Engineer: How does a small helical binder cover a surface where aromatic and aliphatic side chains lie among positive charges and polar loops? The target is a DUF4258 domain-containing protein from an Acidiferrobacteraceae bacterium.

Target sequence: MNISRYSKCNKTMPDDNVIQLPSLSADEAEQYIKDIARTSRRVFFAPHAKQRMVERHVTRKEVIDCLGRFRFFEEPNWSLNHGNWQMTIESQSIDAFLRIGLSLGNKTQDEDGKANYILIITVIDL

Starting 70-residue minibinder: MSEEQREALRELKRLIEEHKPRMRPLFQEMIEEAEREGDEEKARNLREAYRGQYRFQQGFIARIDAALAQ

The predicted pose of the binder on its target:
């Protein structure tokens, strides 16, 4: 469950003065996604996403290509349950119009924060 | 802090604790797959991603607890 869904269900949620949530703009997220997708080694596919891709005949390459050119269907929001940003993008591939649910990890490393990752959570062929 | 805000924090903590165990098997499955593929860099990155997420969730729960204790 992500924070945006949680916020919709409960108007009495604590404000920023009590608990401060990490922020990530859509423009920042877009740049991170495109940068990470260039290497593909930091794009991970959850088992559910892999199953959907097999069922719908969507390739890893098609998903990676969509990460290079997309619009947001659901802009980034912080998922308290998962501790990462979650979002949904849409993009036209050669053979399909895809809606992709993904999370963008800004992991805490002891190093200079070099590694970010994308976790592909679900893929929907529209 | 109002009692309504306190209840919201308790509910939020409960939701985090309810979902936290589900992330472990997900990352374990992906890590095991990377290991079977011989991709040590991918497996390392996945372990780091899981560890960072776990630490963040623990830290967030601690902040909720501190706010409730004041």
């Amino acid at each position: 469950m992500n924070i945006s869904r949680y916020s919709k269900c409960n108007k009495t949620m604590p404000d920023d003065n009590v608990i401060q949530l990490p922020s990530l703009s859509a423009d920042e997220a877009e740049q991170y996604i495109k940068d990470i997708a260039r290497t593909s080694r930091r794009v991970f596919f959850a088992p559910h996403a892999k199953q959907r891709m097999v069922e719908r005949h969507v390739t890893r390459k098609e998903v990676i290509d969509c990460l290079g050119r997309f619009r947001f269907f659901e802009e980034p929001n912080w998922s308290l349950n998962h501790g990462n940003w979650q979002m949904t993008i849409e993009s036209q591939s050669i053979d399909a119009f895809l809606r992709i649910g993904l999370s963008l990890g800004n992991k805490t490393q002891d190093e200079d924060g070099k590694a970010n990752y994308i976790l592909i959570i679900t893929v929907i062929d529209l | 802090m109002s009692e309504e805000q306190r209840e919201a924090l308790r509910e939020l903590k409960r939701l985090i604790e309810e979902h936290k165990p589900r992330m472990r098997p997900l990352f374990q499955e992906m890590i095991e797959e990377a290991e079977r593929e011989g991709d040590e860099e991918k497996a390392r990155n996945l372990r780091e991603a899981y560890r960072g997420q776990y630490r963040f969730q623990q830290g967030f729960i601690a902040r909720i607890d501190a706010a409730l204790a004041q």

Analyst: It lays two helices across the site, and each side chain has to suit the patch beneath it. All structures and binding effects here are computed, not measured. Each mutant is built on and compared with the incumbent, the best design so far.

Engineer: What happens with Leu26→Ala in helix 1 and Glu48→Met in helix 2?

Analyst: The mutant scores below the starting design. Leu26 originally rests on target Pro47, and Glu48 on target Lys107. Alanine may leave a gap, and methionine removes a charge suited to lysine, but the new binding mode is too uncertain to confirm either explanation.

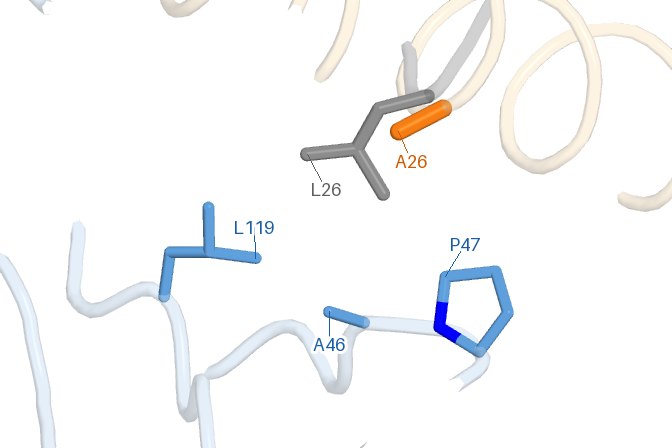
Leu26→Ala overlaid on the earlier pose, with the old side chain gray, the new one orange, and target Ala46, Pro47 and Leu119 blue. Throughout, dashed lines are the polar contacts of just the one model drawn; the text counts only contacts that most of the models share.

Engineer: And Arg63→Val with Ile64→Phe, toward the end of helix 2?

Analyst: That is a predicted loss. Both original residues only graze target Ile19, and the mutant cannot be placed reliably, so the contacts do not explain it.

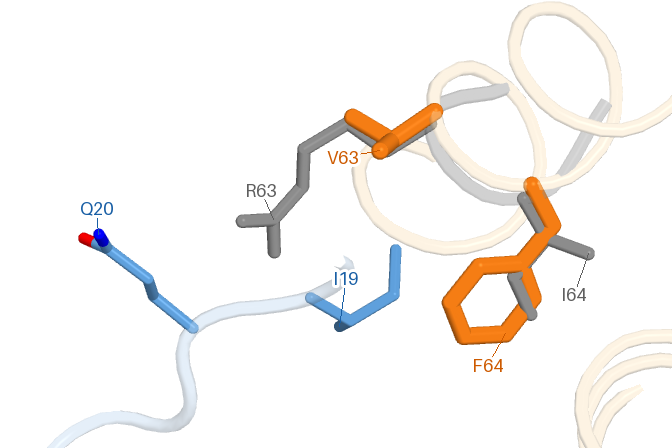
Arg63→Val and Ile64→Phe overlaid on the earlier pose, near target Ile19 and Gln20.

Engineer: What about Lys42→Tyr, early in helix 2?

Analyst: It brings a large predicted gain and becomes the incumbent. Lys42 sits near target Lys50 and Arg60, all positively charged. Tyrosine instead lies against target Phe44 and hydrogen-bonds to the Phe45 backbone, while binder Asn45 gains a bond to the target's Arg41 backbone. Relief of repulsion and added aromatic packing probably both contribute.

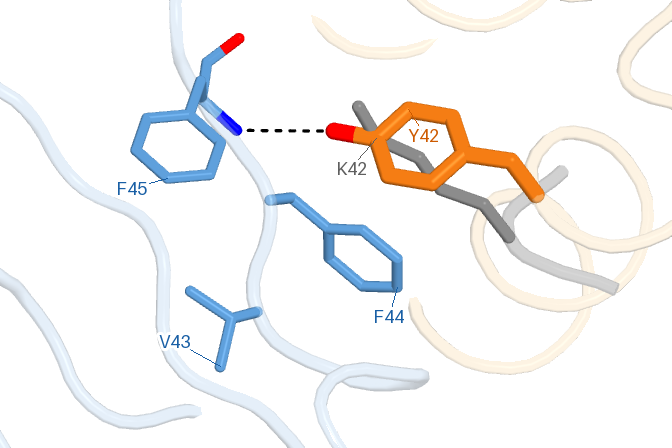
Lys42→Tyr beside target Val43, Phe44 and Phe45.

Engineer: How does Met30→Lys in helix 1 fare?

Analyst: It is predicted to destabilize the complex severely. Met30 makes a nonpolar contact with target Leu119. No dependable pose emerges for lysine, but burying its charge against leucine would plausibly be costly.

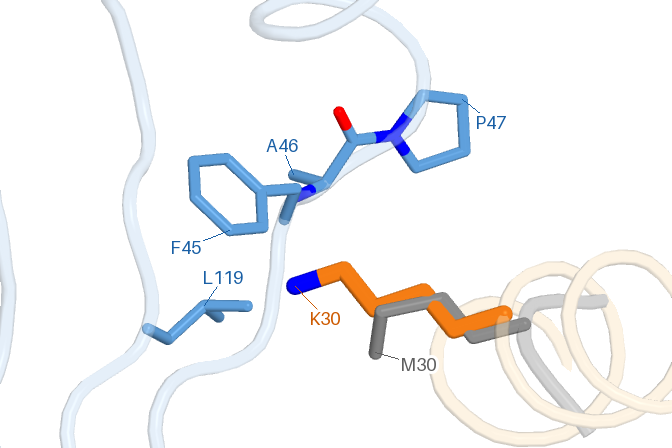
Met30→Lys overlaid on the earlier pose, with target Phe45, Ala46, Pro47 and Leu119.

Engineer: And its neighbour, Glu29→Gln?

Analyst: It scores level with the incumbent and is not kept. Either side chain lies against target Pro47, suggesting that this contact needs no charge. Binder Leu12 loses touch with target Leu80 at no evident net cost.

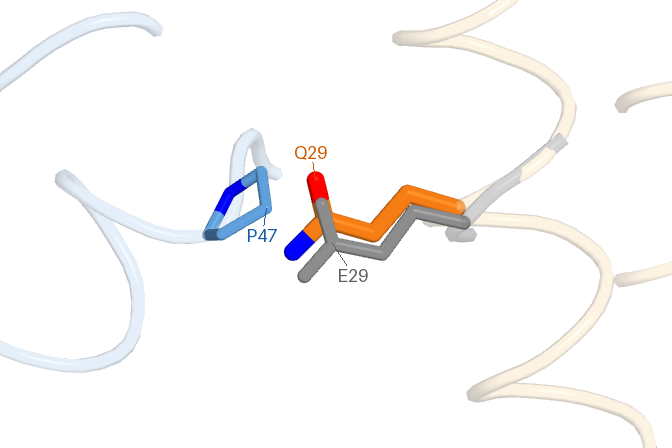
Glu29→Gln beside target Pro47.

Engineer: What do Ala8→Val and Tyr42→Glu do together?

Analyst: They are expected to hurt badly. Valine keeps alanine's contact with target Tyr6 and adds Cys9. Glutamate still meets target Phe44 but loses the Phe45 backbone bond, and binder Asn45 loses its backbone bond too. Those losses point toward position 42, though this pair does not isolate it.

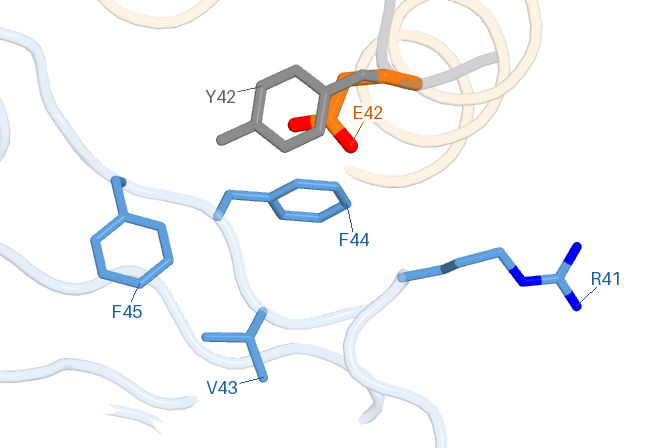
Tyr42→Glu with target Arg41, Val43, Phe44 and Phe45.

Engineer: What about Glu33→Ser in helix 1?

Analyst: The prediction is essentially unchanged, so Glu33 stays. Serine gives up the salt bridge to target Lys50, but binder Glu37 forms one instead, which may compensate.

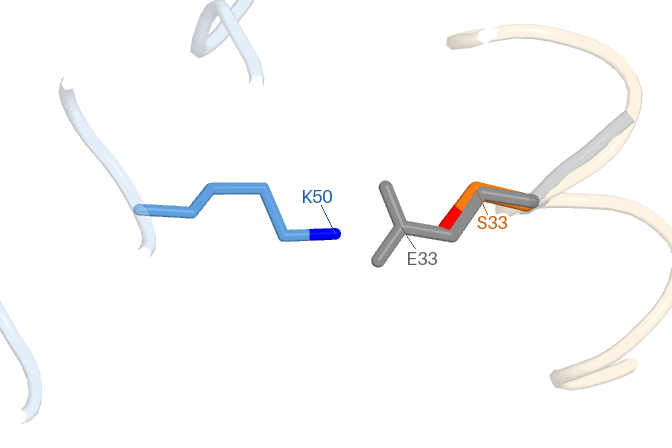
Glu33→Ser near target Lys50.

Engineer: And Glu11→Asp with Ala49→Ser?

Analyst: The pair scores about the same and is not carried forward. Aspartate loses only marginal contacts with target Met1 and Tyr6. Serine keeps alanine's place against target Phe44 and Tyr117 and adds a hydrogen bond to Arg42, so an extra bond need not mean a net gain.

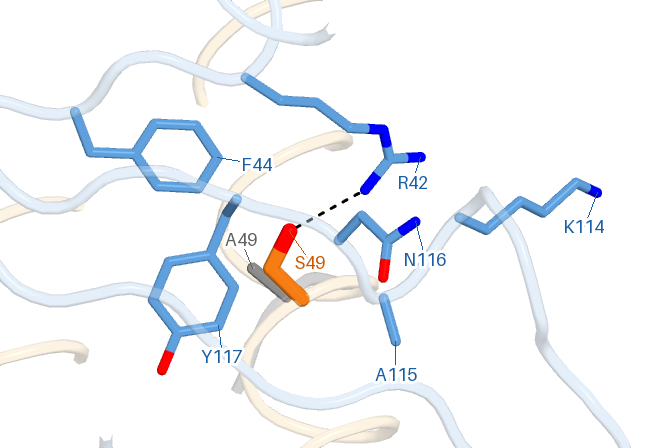
Ala49→Ser among target Arg42, Phe44 and Tyr117.

Engineer: How about Glu41→Ala and Leu46→Arg in helix 2?

Analyst: The predicted loss is large. In the incumbent, Glu41 only brushes target Arg41, while Leu46 sits against target Phe44. The mutant's placement is unresolved, but arginine may be a poor substitute for a nonpolar contact in this positive region.

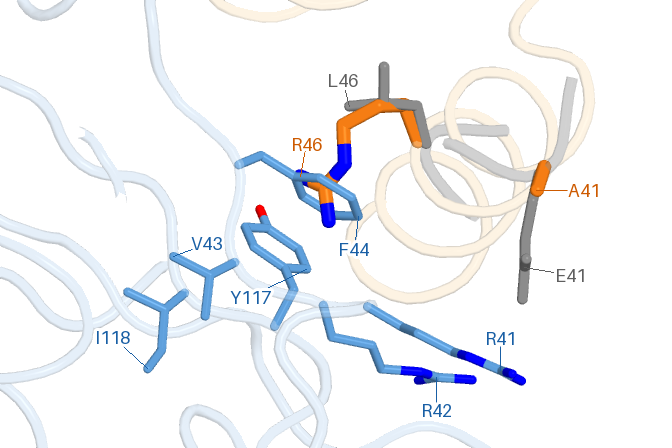
Leu46→Arg and Glu41→Ala overlaid on the earlier pose, near target Arg41, Arg42, Phe44 and Tyr117.

Engineer: What follows from Ile16→Thr and His19→Asn in helix 1?

Analyst: They are predicted to stabilize the complex, and both enter the incumbent. Position 16 stays in light contact with target Leu80, now also brushing Asn81. Position 19 moves its hydrogen bond and packing from target Asn81 to His82. The binder shifts, its Asp39 pairing with target Arg41 and its Tyr42 trading the target's Phe45 backbone for that of Val43. Smaller polar residues may seat better on this loop, but neither change can take sole credit.

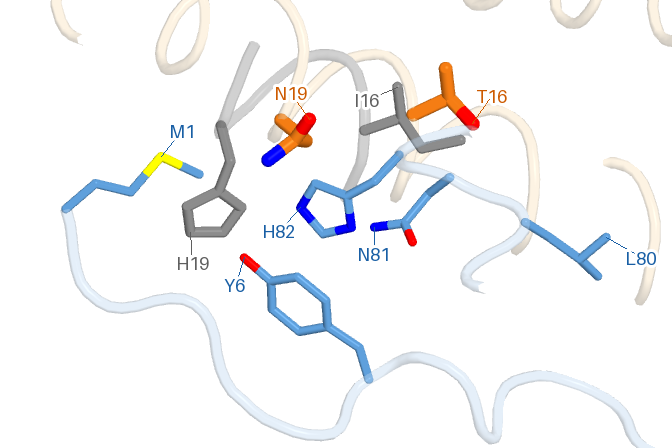
His19→Asn and Ile16→Thr beside target Leu80, Asn81 and His82.

Engineer: And Leu46→Glu with Arg55→Tyr?

Analyst: This mutant scores far below the incumbent, with no trustworthy pose. Arg55 only skims target Asp112, so I suspect the replacement of leucine by a charge against target Phe44, though the two effects are not separated.

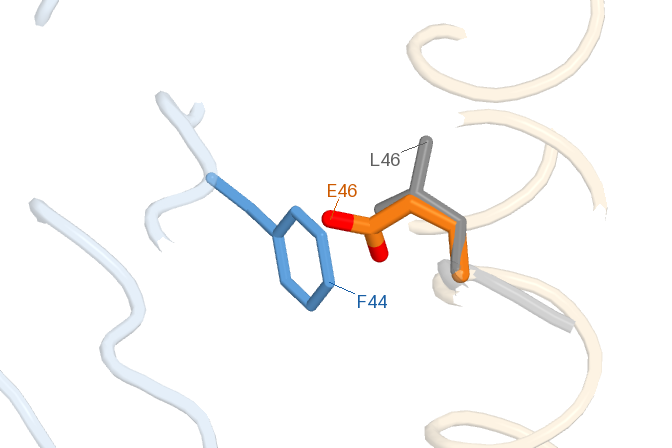
Leu46→Glu overlaid on the earlier pose beside target Phe44.

Engineer: What about Asn19→His combined with Tyr42→Glu?

Analyst: It is expected to hurt. Histidine touches target Asn81, His82 and Gly83 but lacks asparagine's bond to His82. Tyr42 in this incumbent contacts target Arg41, Val43 and Phe44, and hydrogen-bonds to Arg60 and the Val43 backbone. Glutamate retains only Phe44. The binder moves, and its Asp39 salt bridge breaks.

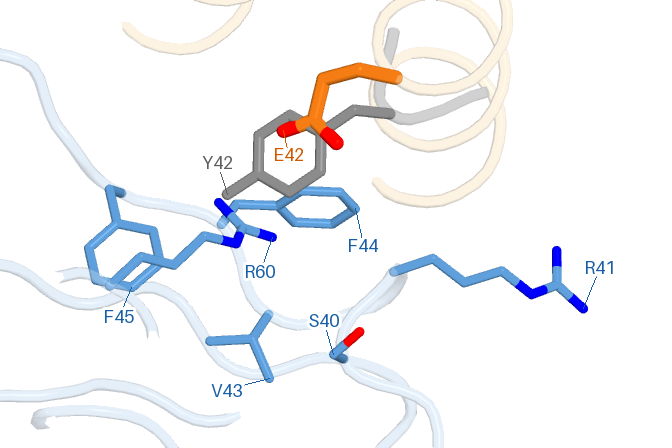
Tyr42→Glu among target Arg41, Val43, Phe44 and Arg60.

Engineer: And Tyr42→Glu alone?

Analyst: Alone it gives a large predicted loss. Again it keeps only target Phe44, and in the shifted pose binder Asp39 and Asn45 lose their bonds to target Arg41. An acid might seem suited to this positive patch, yet both lysine and glutamate score below tyrosine, suggesting that ring packing and hydrogen bonding matter more than charge matching. The contacts do not settle why the loss is milder alongside His19.

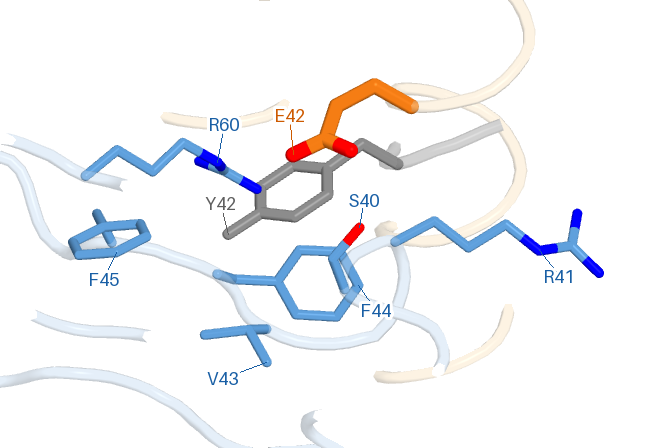
Tyr42→Glu with target Arg41, Val43, Phe44 and Arg60.

Engineer: What do Leu9→Glu and Leu26→Lys do in helix 1?

Analyst: They are predicted to destabilize the complex greatly. Leu9 covers target Val18 and Ile19, and Leu26 covers target Ala46 and Pro47. After the binder shifts, glutamate keeps Ile19 and bonds to its backbone, while lysine bonds to target His82. The new polar contacts apparently fail to repay the lost nonpolar ones.

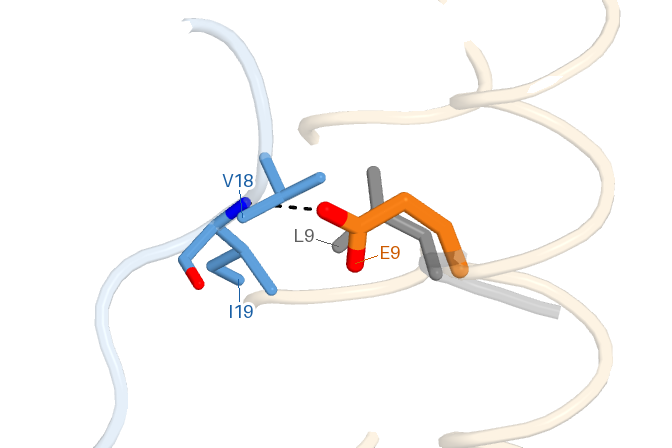
Leu9→Glu near target Val18 and Ile19, with the old binder overlaid on the new pose.

Engineer: How about Arg22→Met with Leu46→Tyr?

Analyst: The pair scores far below the incumbent, and its binding mode is uncertain. Arg22 has no persistent target partner, whereas Leu46 meets target Phe44. Tyrosine may be too bulky or polar there, although each replacement of Leu46 comes with a second change.

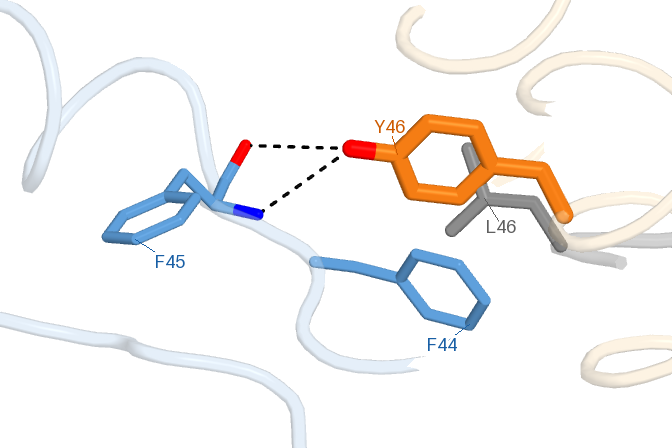
Leu46→Tyr beside target Phe44 and Phe45.

Engineer: And Leu26→Met with Gln53→Ser?

Analyst: Neither gain nor loss is predicted, so the incumbent stands. Methionine keeps target Pro47 but not Ala46. Serine loses glutamine's bond to the target's His82 backbone and scarcely reaches Tyr117. The binder resettles, and new contacts, including its Met30 with target Pro47, may offset these losses.

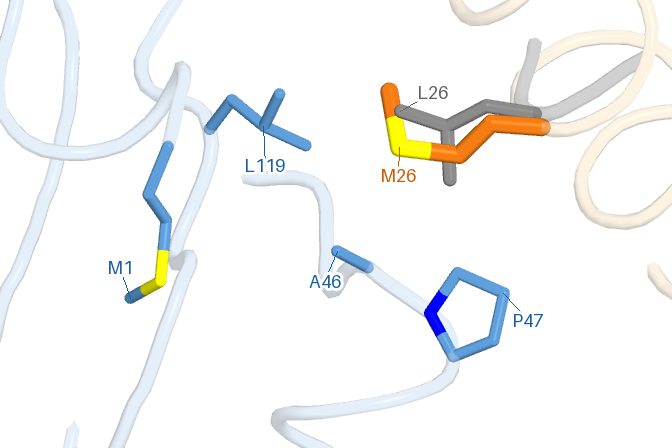
Leu26→Met near target Ala46, Pro47 and Leu119.

Engineer: What about Leu9→Asn and Asn45→Tyr?

Analyst: Together they give a predicted loss. Position 9 exchanges nonpolar packing for bonds to the target backbone at Asn17 and Ile19. Tyrosine at 45 lies against target Arg41 and Phe44 but lacks asparagine's bond to the Arg41 backbone. The pose moves, and binder Glu48 loses a salt bridge to target Arg42. Either change could be responsible.

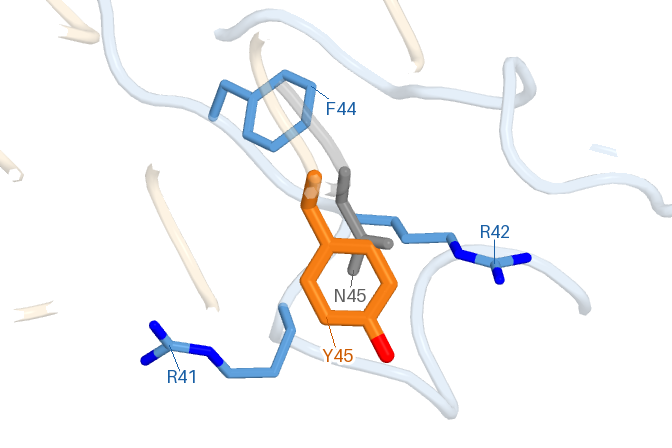
Asn45→Tyr with target Arg41, Arg42 and Phe44.

Engineer: How do Glu32→Asp and Phe56→His fare?

Analyst: They score above the incumbent, and both are kept. Neither acid at 32 has a lasting target contact. Phe56, in helix 2, rests on target Trp78, His82 and Gly83. Histidine keeps the latter two and hydrogen-bonds to the target backbone at Leu80 and Gly83. A polar ring plausibly suits that backbone, though its contribution is not isolated.

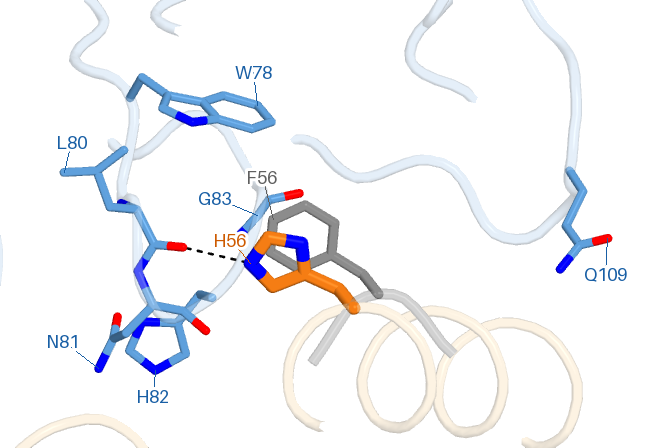
Phe56→His among target Trp78, Leu80, His82 and Gly83.

Engineer: And Leu15→Tyr in helix 1?

Analyst: It is expected to hurt, so leucine stays. Leu15 hardly reaches target Asn81, while tyrosine presses on both Asn81 and Met1. However, binder Gln5 loses its bond to the target's Met13 backbone, and binder Ala8 leaves target Pro14. The larger ring may gain local contact at the expense of the helix's beginning.

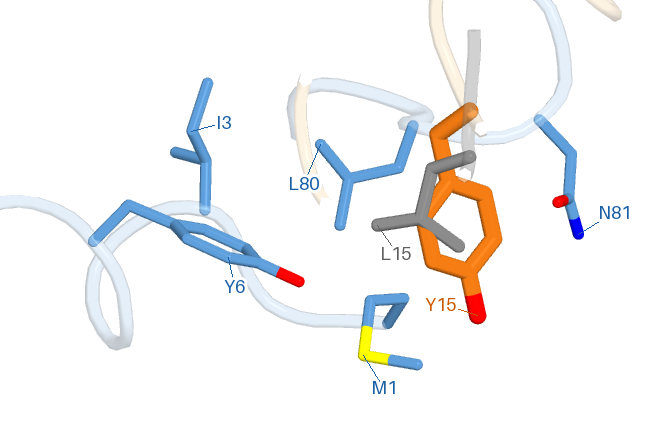
Leu15→Tyr near target Met1, Tyr6 and Asn81.

Engineer: Which design comes out best overall?

Analyst: The one carrying Ile16→Thr, His19→Asn, Glu32→Asp, Lys42→Tyr and Phe56→His. It scores far above the start, with a confidently predicted interface.

Final sequence: MSEEQREALRELKRLTEENKPRMRPLFQEMIDEAEREGDEEYARNLREAYRGQYRHQQGFIARIDAALAQ

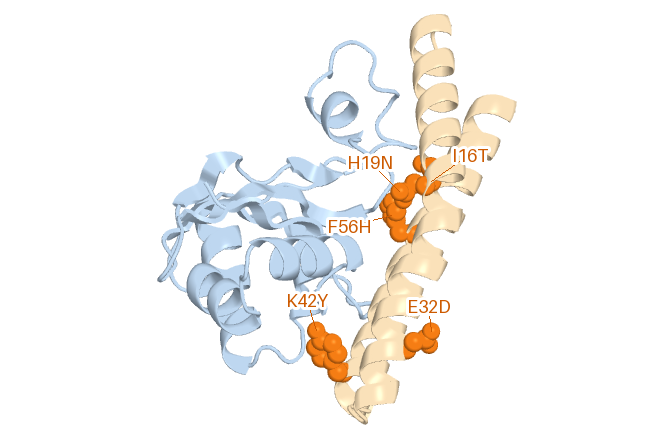
The whole final complex, with the target pale blue, the binder pale orange and side chains that differ from the start as orange spheres.

Engineer: So what does this target want from a binder?

Analyst: The predictions most clearly favor tyrosine at binder position 42, packing on the target's Val43 and Phe44 strand and bonding to its backbone, and methionine over lysine at 30, against target Leu119. Paired changes suggest keeping Leu46 against target Phe44, Asn45 for its backbone bond, and substantial nonpolar side chains at 9 and 26.

Along target Leu80 to Gly83, the predictions favor polar residues that also pack: binder Thr16 with Asn19, and His56, which arrives together with Asp32. Binder acids at 33, 39, 41 and 48 meet the target's positive charges, though Glu33 appears replaceable.

The predictions argue against either charge at 42, charges in the nonpolar contacts, and tyrosine at 15 or, less certainly, 46. They favor new hydrogen bonds where the surrounding packing survives.